A tryptophan, with its broad indole ring, stands out among the residues of this site on the bacterial mannitol repressor. The prospective partner is a helical minibinder of 71 residues. All structures and effects described here come from computation, and none from experiment.

Target sequence: MEDKNRFILKGKAVDRYFDLNDSLMEFHKLFTYESKDDRTIAILGGTFLEMILEHILYAFFPEDEKEVEEMMLFNQPLGNFSGKIKMCYCLGLIDKVIKDDLNLVRKIRNEFAHNLYASFENDKLKSWCLALKWHRVLISSTPPLEANARDYFRVGVNSLIMHLNGCVSIARAEKRTIKNDF

Starting binder: DIRKIYRLVRELVKKADDVEEKFLAFLEDKLRKIEESGDDESVERFVEVFIVMFKDVIEIFNRFKGKRRER

Predicted complex (target, then binder):
């Protein structure tokens, strides 16, 4: 029996994981370029974190792609960033610090999506960027200066990506199976 | 080989200033859990993304600590 190997993905699951890595390498190129405006940085950060959560959930949920895809549709429980964050947390796939940071990134992205004059120089957005905590597991020194909230956001998002990308593989190893012996 | 990958990642992280000892322990635990999934390819892909993202984070921090002096 290859029970430990049942988590090694074949076909669609492998393709989805490969697609994630390619997307993350492309995101890295787009996200590190200093020429991108604040709104682009915020929306890219939120979008790619949501995409990783989606991959985590596909990796964990049973191999019934149609049923899982239906939950991801617009107005379904997993059709938005907030729902994916809550589901990952309630399934034990992310911890509280990650959940809180993801919710901060969600709020930052939403502010940029709905406020024409949003920038990382706004006091509210600076405050949310300063509240990010996950990167503090990585580096002992606090990034300097609230005035550079954009770099604080980039550190926070990159740190979350490094962690969450690894969570996809762990979630796959814990994948649920459909009960059908009865 | 997974042990070789472990050594390379550890060497990269230890060359960075200000890296928390707790992060090294966390990273080793994460790599072990991915290795236990039984898929060496998953470890390699995690490391590929990690190296790129970690260098970006360190570059940002270094910009505030020593980039005032051009060398």
């Amino acid at each position: 029996m290859e029970d430990k190997n049942r988590f090694i993905l074949k076909g669609k699951a492998v393709d989805r994981y490969f697609d994630l890595n390619d997307s993350l390498m492309e995101f890295h190129k787009l996200f590190t370029y200093e020429s991108k405006d604040d709104r682009t940085i915020a929306i890219l950060g939120g979008t790619f974190l949501e995409m990783i959560l989606e991959h985590i959930l596909y990796a964990f949920f049973p191999e019934d792609e149609k049923e899982v895809e239906e939950m991801m549709l617009f107005n379904q429980p997993l059709g938005n960033f907030s729902g994916k964050i809550k589901m990952c947390y309630c399934l034990g796939l992310i911890d509280k610090v990650i959940k809180d940071d993801l919710n901060l990134v969600r709020k930052i992205r939403n502010e940029f999506a709905h406020n024409l004059y949003a920038s990382f120089e706004n006091d509210k957005l600076k405050s949310w960027c300063l509240a990010l905590k996950w990167h503090r597991v990585l580096i002992s020194s606090t990034p300097p200066l609230e005035a550079n909230a954009r770099d604080y956001f980039r550190v926070g998002v990159n740190s979350l990506i490094m962690h969450l990308n690894g969570c996809v593989s762990i979630a796959r190893a814990e994948k649920r199976t459909i009960k059908n012996d009865f | 080989d997974i042990r070789k990958i472990y050594r390379l990642v550890r060497e990269l992280v230890k060359k960075a200033d200000d890296v928390e000892e707790k992060f090294l322990a966390f990273l080793e635990d994460k790599l072990r859990k991915i290795e236990e999934s039984g898929d060496d390819e998953s470890v390699e892909r995690f490391v590929e993304v990690f190296i790129v993202m970690f260098k970006d984070v360190i570059e940002i921090f270094n910009r505030f600590k020593g980039k005032r002096r051009e060398r």

Mutations are always in the binder, and each variant is built on the baseline, the best design up to that point.

## Variant 1

Phe23→Asn + Asp39→Pro + Phe64→Trp alters helix 2, a loop and helix 3. The starting design has no reliable pose, so the original residues have no assignable partners. The interaction is predicted to lose strength against the baseline. The variant also lacks a pose, leaving the loss unexplained.

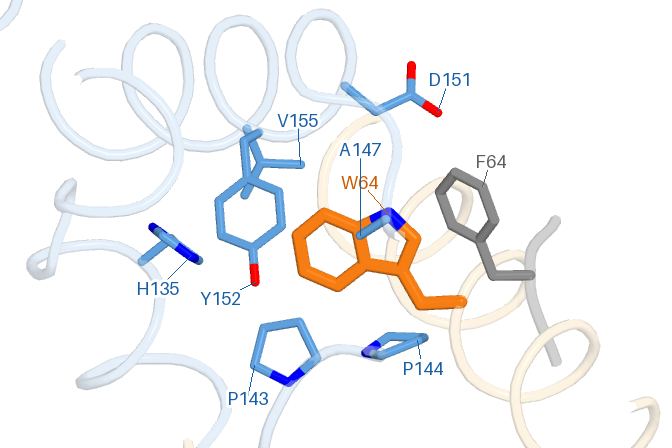
Phe64→Trp near target Pro144, Ala147 and Asp151, with the old side chain gray, the new one orange and target residues blue. Only one of the repeated predictions is pictured each time, with dashes for its possible hydrogen bonds; only those that persist from model to model count as bonds in the text.

## Variant 2

Met53→Ser swaps a flexible hydrophobic side chain in helix 3 for a small polar one. It appears inconsequential for predicted binding, and no dependable pose emerges.

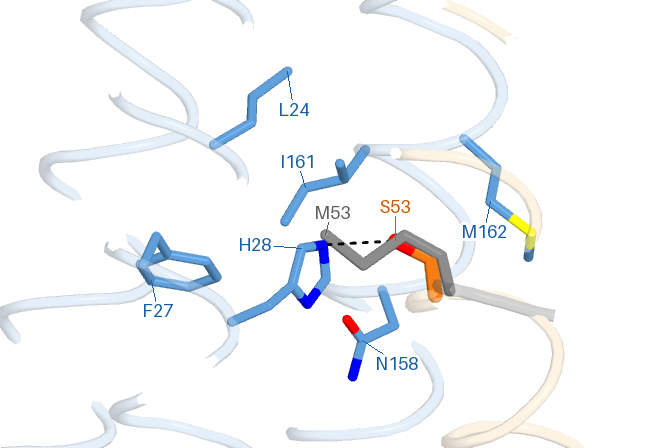
Met53→Ser with target Leu24, Asn158, Ile161 and Met162.

## Variant 3

Glu41→Phe replaces a loop charge with an aromatic ring. Computed against the baseline, the outcome is flat for binding, and the binder's placement stays uncertain.

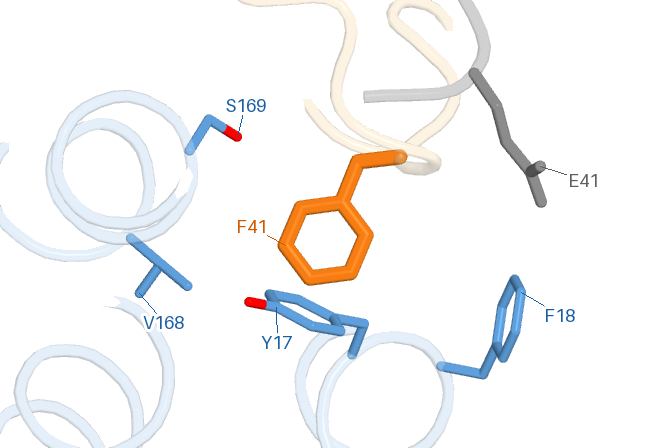
Glu41→Phe with target Tyr17, Phe18 and Ser169.

## Variant 4

Phe46→Val + Phe61→Tyr shrinks one side chain of helix 3 and adds a hydroxyl to another. The predicted interaction keeps about the strength of the baseline, again without a settled pose.

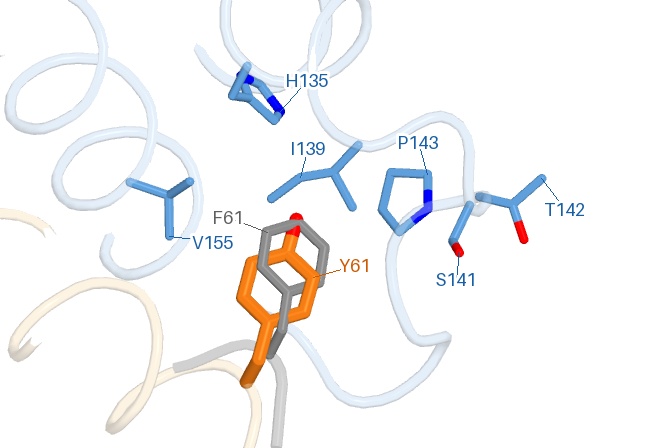
Phe61→Tyr with target His135, Ile139 and Val155.

## Variant 5

Glu48→Phe removes an acid from helix 3. It appears detrimental to predicted binding, though there are no trustworthy contacts to show why.

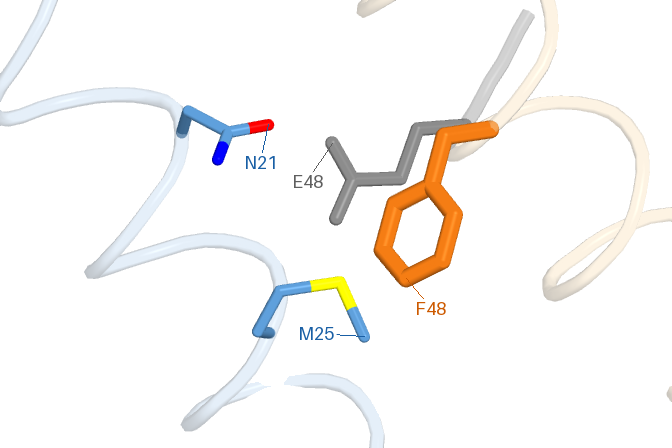
Glu48→Phe with target Asn21 and Met25.

## Variant 6

Phe54→Arg + Ile60→Leu introduces a charge and moves a side-chain branch, both in helix 3. The computed outcome is negative for binding. The pose remains unresolved, and the starting design is still the baseline.

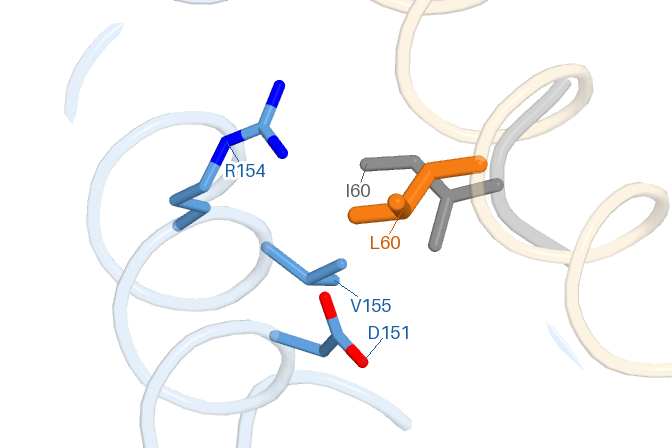
Ile60→Leu with target Asp151, Arg154 and Val155.

## Variant 7

Glu20→Ser + Phe64→Trp + Lys67→Leu changes a loop residue and two in helix 3, none with known partners. The interaction is predicted to gain greatly in strength, and this variant becomes the baseline.

A credible pose now appears. Binder Ser20 hydrogen-bonds to the backbone of target Val137, pairs backbone to backbone with Leu138, and rests against Ile139 and Ser140. Binder Trp64 packs against the target's tryptophan, Trp134, along with Pro144, Ala147 and Asp151, while binder Leu67 only grazes target Glu146. A small residue may let the backbones meet while the indole covers a broad patch. Credit stays with the combination, since Trp64 did not rescue variant 1.

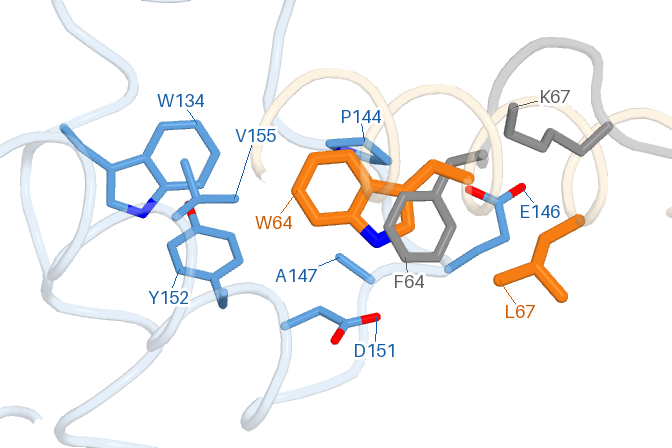
Phe64→Trp + Lys67→Leu with target Trp134, Pro144, Glu146 and Ala147.

## Variant 8

Glu41→His changes a loop residue that brushes target Phe18. It appears beneficial to predicted binding and is kept. His41 finds no steady partner. Elsewhere, binder Glu48 gains packing against target Met25, and binder Ser42 loses a hydrogen bond to target Arg172. The benefit may be indirect, as the contacts do not clearly explain it.

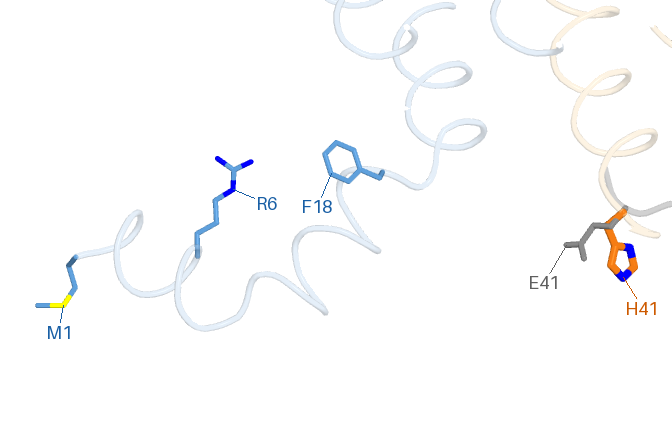
Glu41→His with target Met1, Arg6 and Phe18.

## Variant 9

Val49→Leu + Arg68→Leu alters helix 3, where the valine nestles against target Asn21, Leu24 and Asn165 and the arginine lies against target Pro144. The computed outcome is strongly negative for binding, and the baseline stands. The pose is no longer reliable. Leucine may overfill the valine's space, although the loss of arginine could also be responsible.

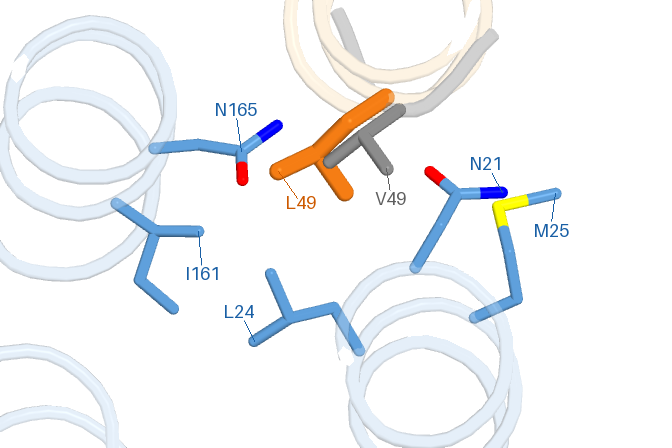
Val49→Leu with target Asn21, Leu24 and Asn165.

## Variant 10

Lys30→Phe + Val57→Ile changes both binding helices. In helix 2 the lysine hydrogen-bonds to target His163 and touches Gly166; in helix 3 the valine meets target Val155 and Asn158. The interaction is predicted to gain strength, and both mutations carry forward.

Phe30 lies across target His163, Gly166, Cys167 and Ile170, where glycine's lack of a side chain presumably leaves room for a ring. Ile57 keeps the valine's partners and also reaches target Leu138 and Met162. Added nonpolar burial plausibly outweighs the lost hydrogen bond.

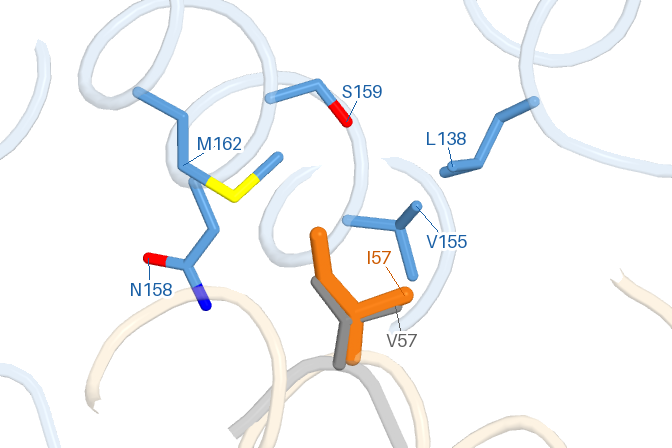
Val57→Ile with target Leu138, Val155, Asn158 and Met162.

## Variant 11

Phe26→Leu + Asp56→Ala replaces a helix 2 ring that rests on target His163 and a helix 3 acid that hydrogen-bonds to target His28. The pair appears beneficial to predicted binding and joins the baseline.

Leu26 packs against target Val137, Ala56 only skims target His28 and Asn158, and binder Arg45 gains a salt bridge to target Asp19. Leucine may fit its neighbor better, or alanine, which favors helices, may spare the cost of stripping water from a charge.

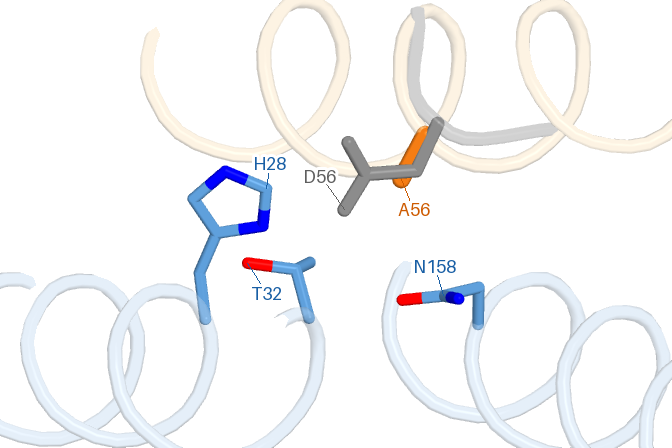
Asp56→Ala with target His28, Thr32 and Asn158.

## Variant 12

In Asp18→Ser + Phe46→Tyr + Val52→Ala, the loop aspartate starts out bonded backbone to backbone with target Ser140. In helix 3, the phenylalanine covers target Gly166 and the valine meets target Met25 and His28. The computed outcome is sharply negative for binding, so none is kept.

Ser18 retains the backbone bond, Tyr46 hydrogen-bonds to the backbone of target Met162, and Ala52 keeps the valine's neighbors. Binder Val49 loses touch with target Asn165. The contacts offer little explanation, though alanine probably fills its space less well.

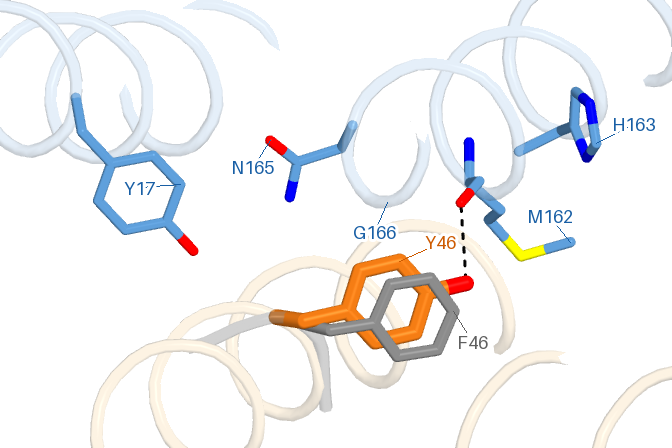
Phe46→Tyr with target Met162, Asn165 and Gly166.

## Variant 13

Phe23→Ala + Lys33→Ser + Val52→Ala trims side chains that lie against target Val137 and Leu138, Ile170, and Met25 and His28, respectively. The predicted interaction loses much strength against the baseline, which stays.

Ala23 reaches only target Leu138, Ser33 scarcely meets target Ser169 and Ile170, and Ala52 keeps the same partners. Binder Leu26 also parts from target Val137. Thinner packing along helix 2 is a likely contributor.

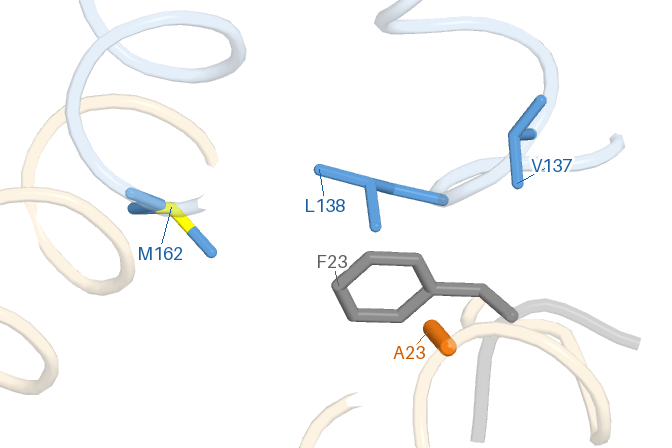
Phe23→Ala with target Val137, Leu138 and Met162.

## Variant 14

Val52→Ala + Met53→Ser shortens the same valine and its neighbor, which packs among target Leu24, Asn158, Ile161 and Met162. The pair appears highly detrimental to predicted binding and is dropped.

Ala52 still meets target Met25 and His28. Ser53 hydrogen-bonds to target His28 and Asn158 but no longer reaches Leu24 or Ile161, and polar bonds probably cannot repay that lost burial. The same serine may have looked harmless in variant 2 because there was no settled interface to disturb.

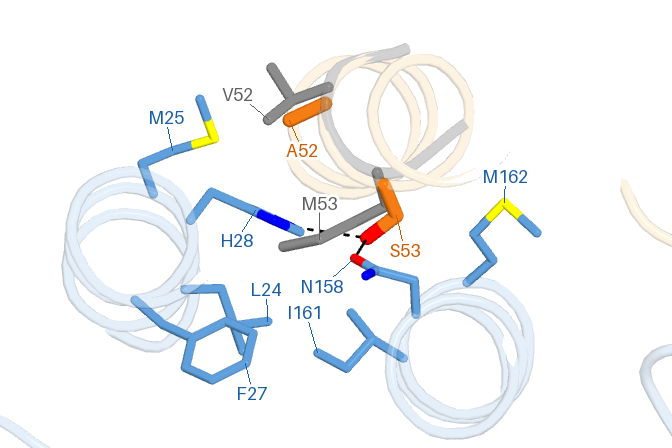
Val52→Ala + Met53→Ser with target Leu24, Met25, His28 and Ile161.

## Variant 15

Phe46→Tyr + Ala56→Asp adds a hydroxyl to the ring over target Gly166 and restores the acid where alanine skims target His28 and Asn158. The computed outcome is strongly negative for binding, leaving the baseline unchanged.

The binder shifts. Tyr46 meets target Tyr17 and Asn21 and hydrogen-bonds to Asn165, while Asp56 forms a salt bridge with target Arg154 and a hydrogen bond with Asn158. These bonds seem to come at the expense of helix 2, where binder Phe23 and Leu26 leave target Val137 and binder Phe30 leaves target His163.

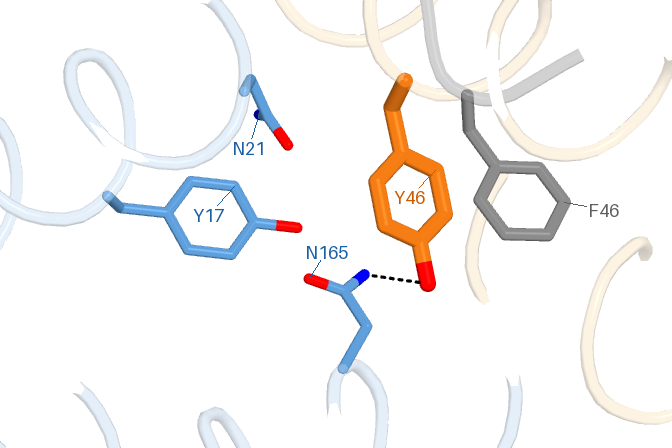
Phe46→Tyr with target Tyr17, Asn21 and Asn165, the baseline binder superimposed on the variant's pose.

## Variant 16

Asp18→Ser + Phe23→Asn replaces the loop residue paired with target Ser140 and the ring against target Val137 and Leu138. The predicted interaction loses a great deal of strength, and the baseline holds.

Ser18 now rests on target Ser141, and Asn23 makes only glancing contacts. Binder Ser20 loses its hydrogen bonds to the target backbone, suggesting that the ring may help hold this loop in place.

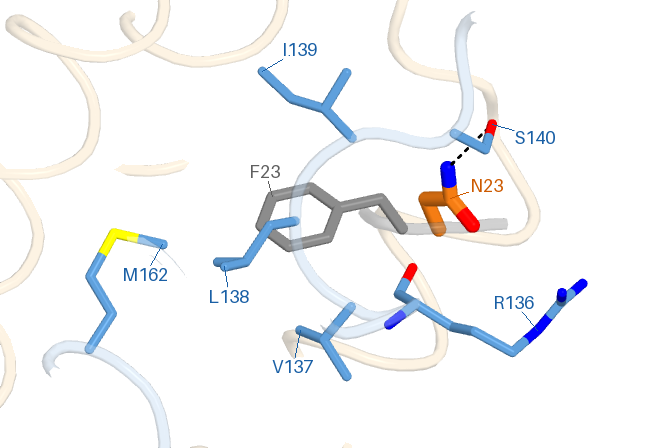
Phe23→Asn with target Val137, Leu138 and Ile139.

## What the site favors

The best design is variant 11, predicted to bind far better than the start and with a confident interface. It carries Glu20→Ser + Phe26→Leu + Lys30→Phe + Glu41→His + Asp56→Ala + Val57→Ile + Phe64→Trp + Lys67→Leu.

Final binder: DIRKIYRLVRELVKKADDVSEKFLALLEDFLRKIEESGDDHSVERFVEVFIVMFKAIIEIFNRWKGLRRER

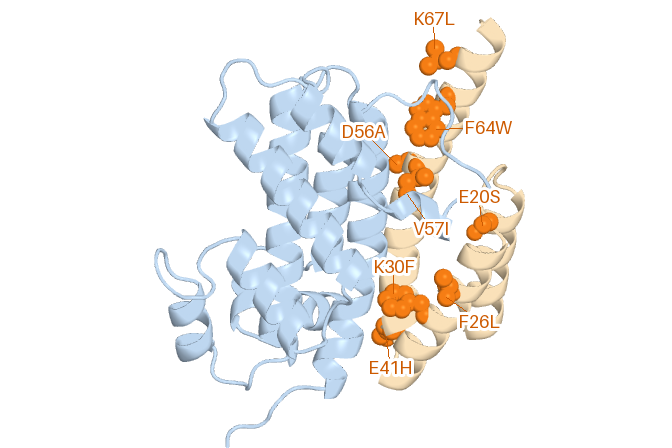
The final complex, target pale blue and binder pale orange, with side chains that differ from the start as orange spheres.

The predictions favor a largely nonpolar face with polar anchors at its edges, though most positions were changed only in combination. On binder helix 3, Val49, Val52, Met53 and Ile57 supply aliphatic packing against target Leu24, Met25, Val155, Ile161 and Met162, while binder Phe61 and Trp64 set aromatic rings against target Trp134. On helix 2, hydrophobic Phe23 and Leu26 cover target Val137, and binder Phe30 spans target Gly166 and Ile170. Binder Asp18 and the small Ser20 bond to the target backbone from Val137 to Ser140, and binder Arg45 pairs with target Asp19.

The predictions disfavor combinations that shrink binder positions 23, 52 or 53, enlarge position 49, or put tyrosine at 46, and they lean toward alanine over an acid at 56. Above all, they discourage trading well-fitted hydrophobic packing for extra hydrogen bonds.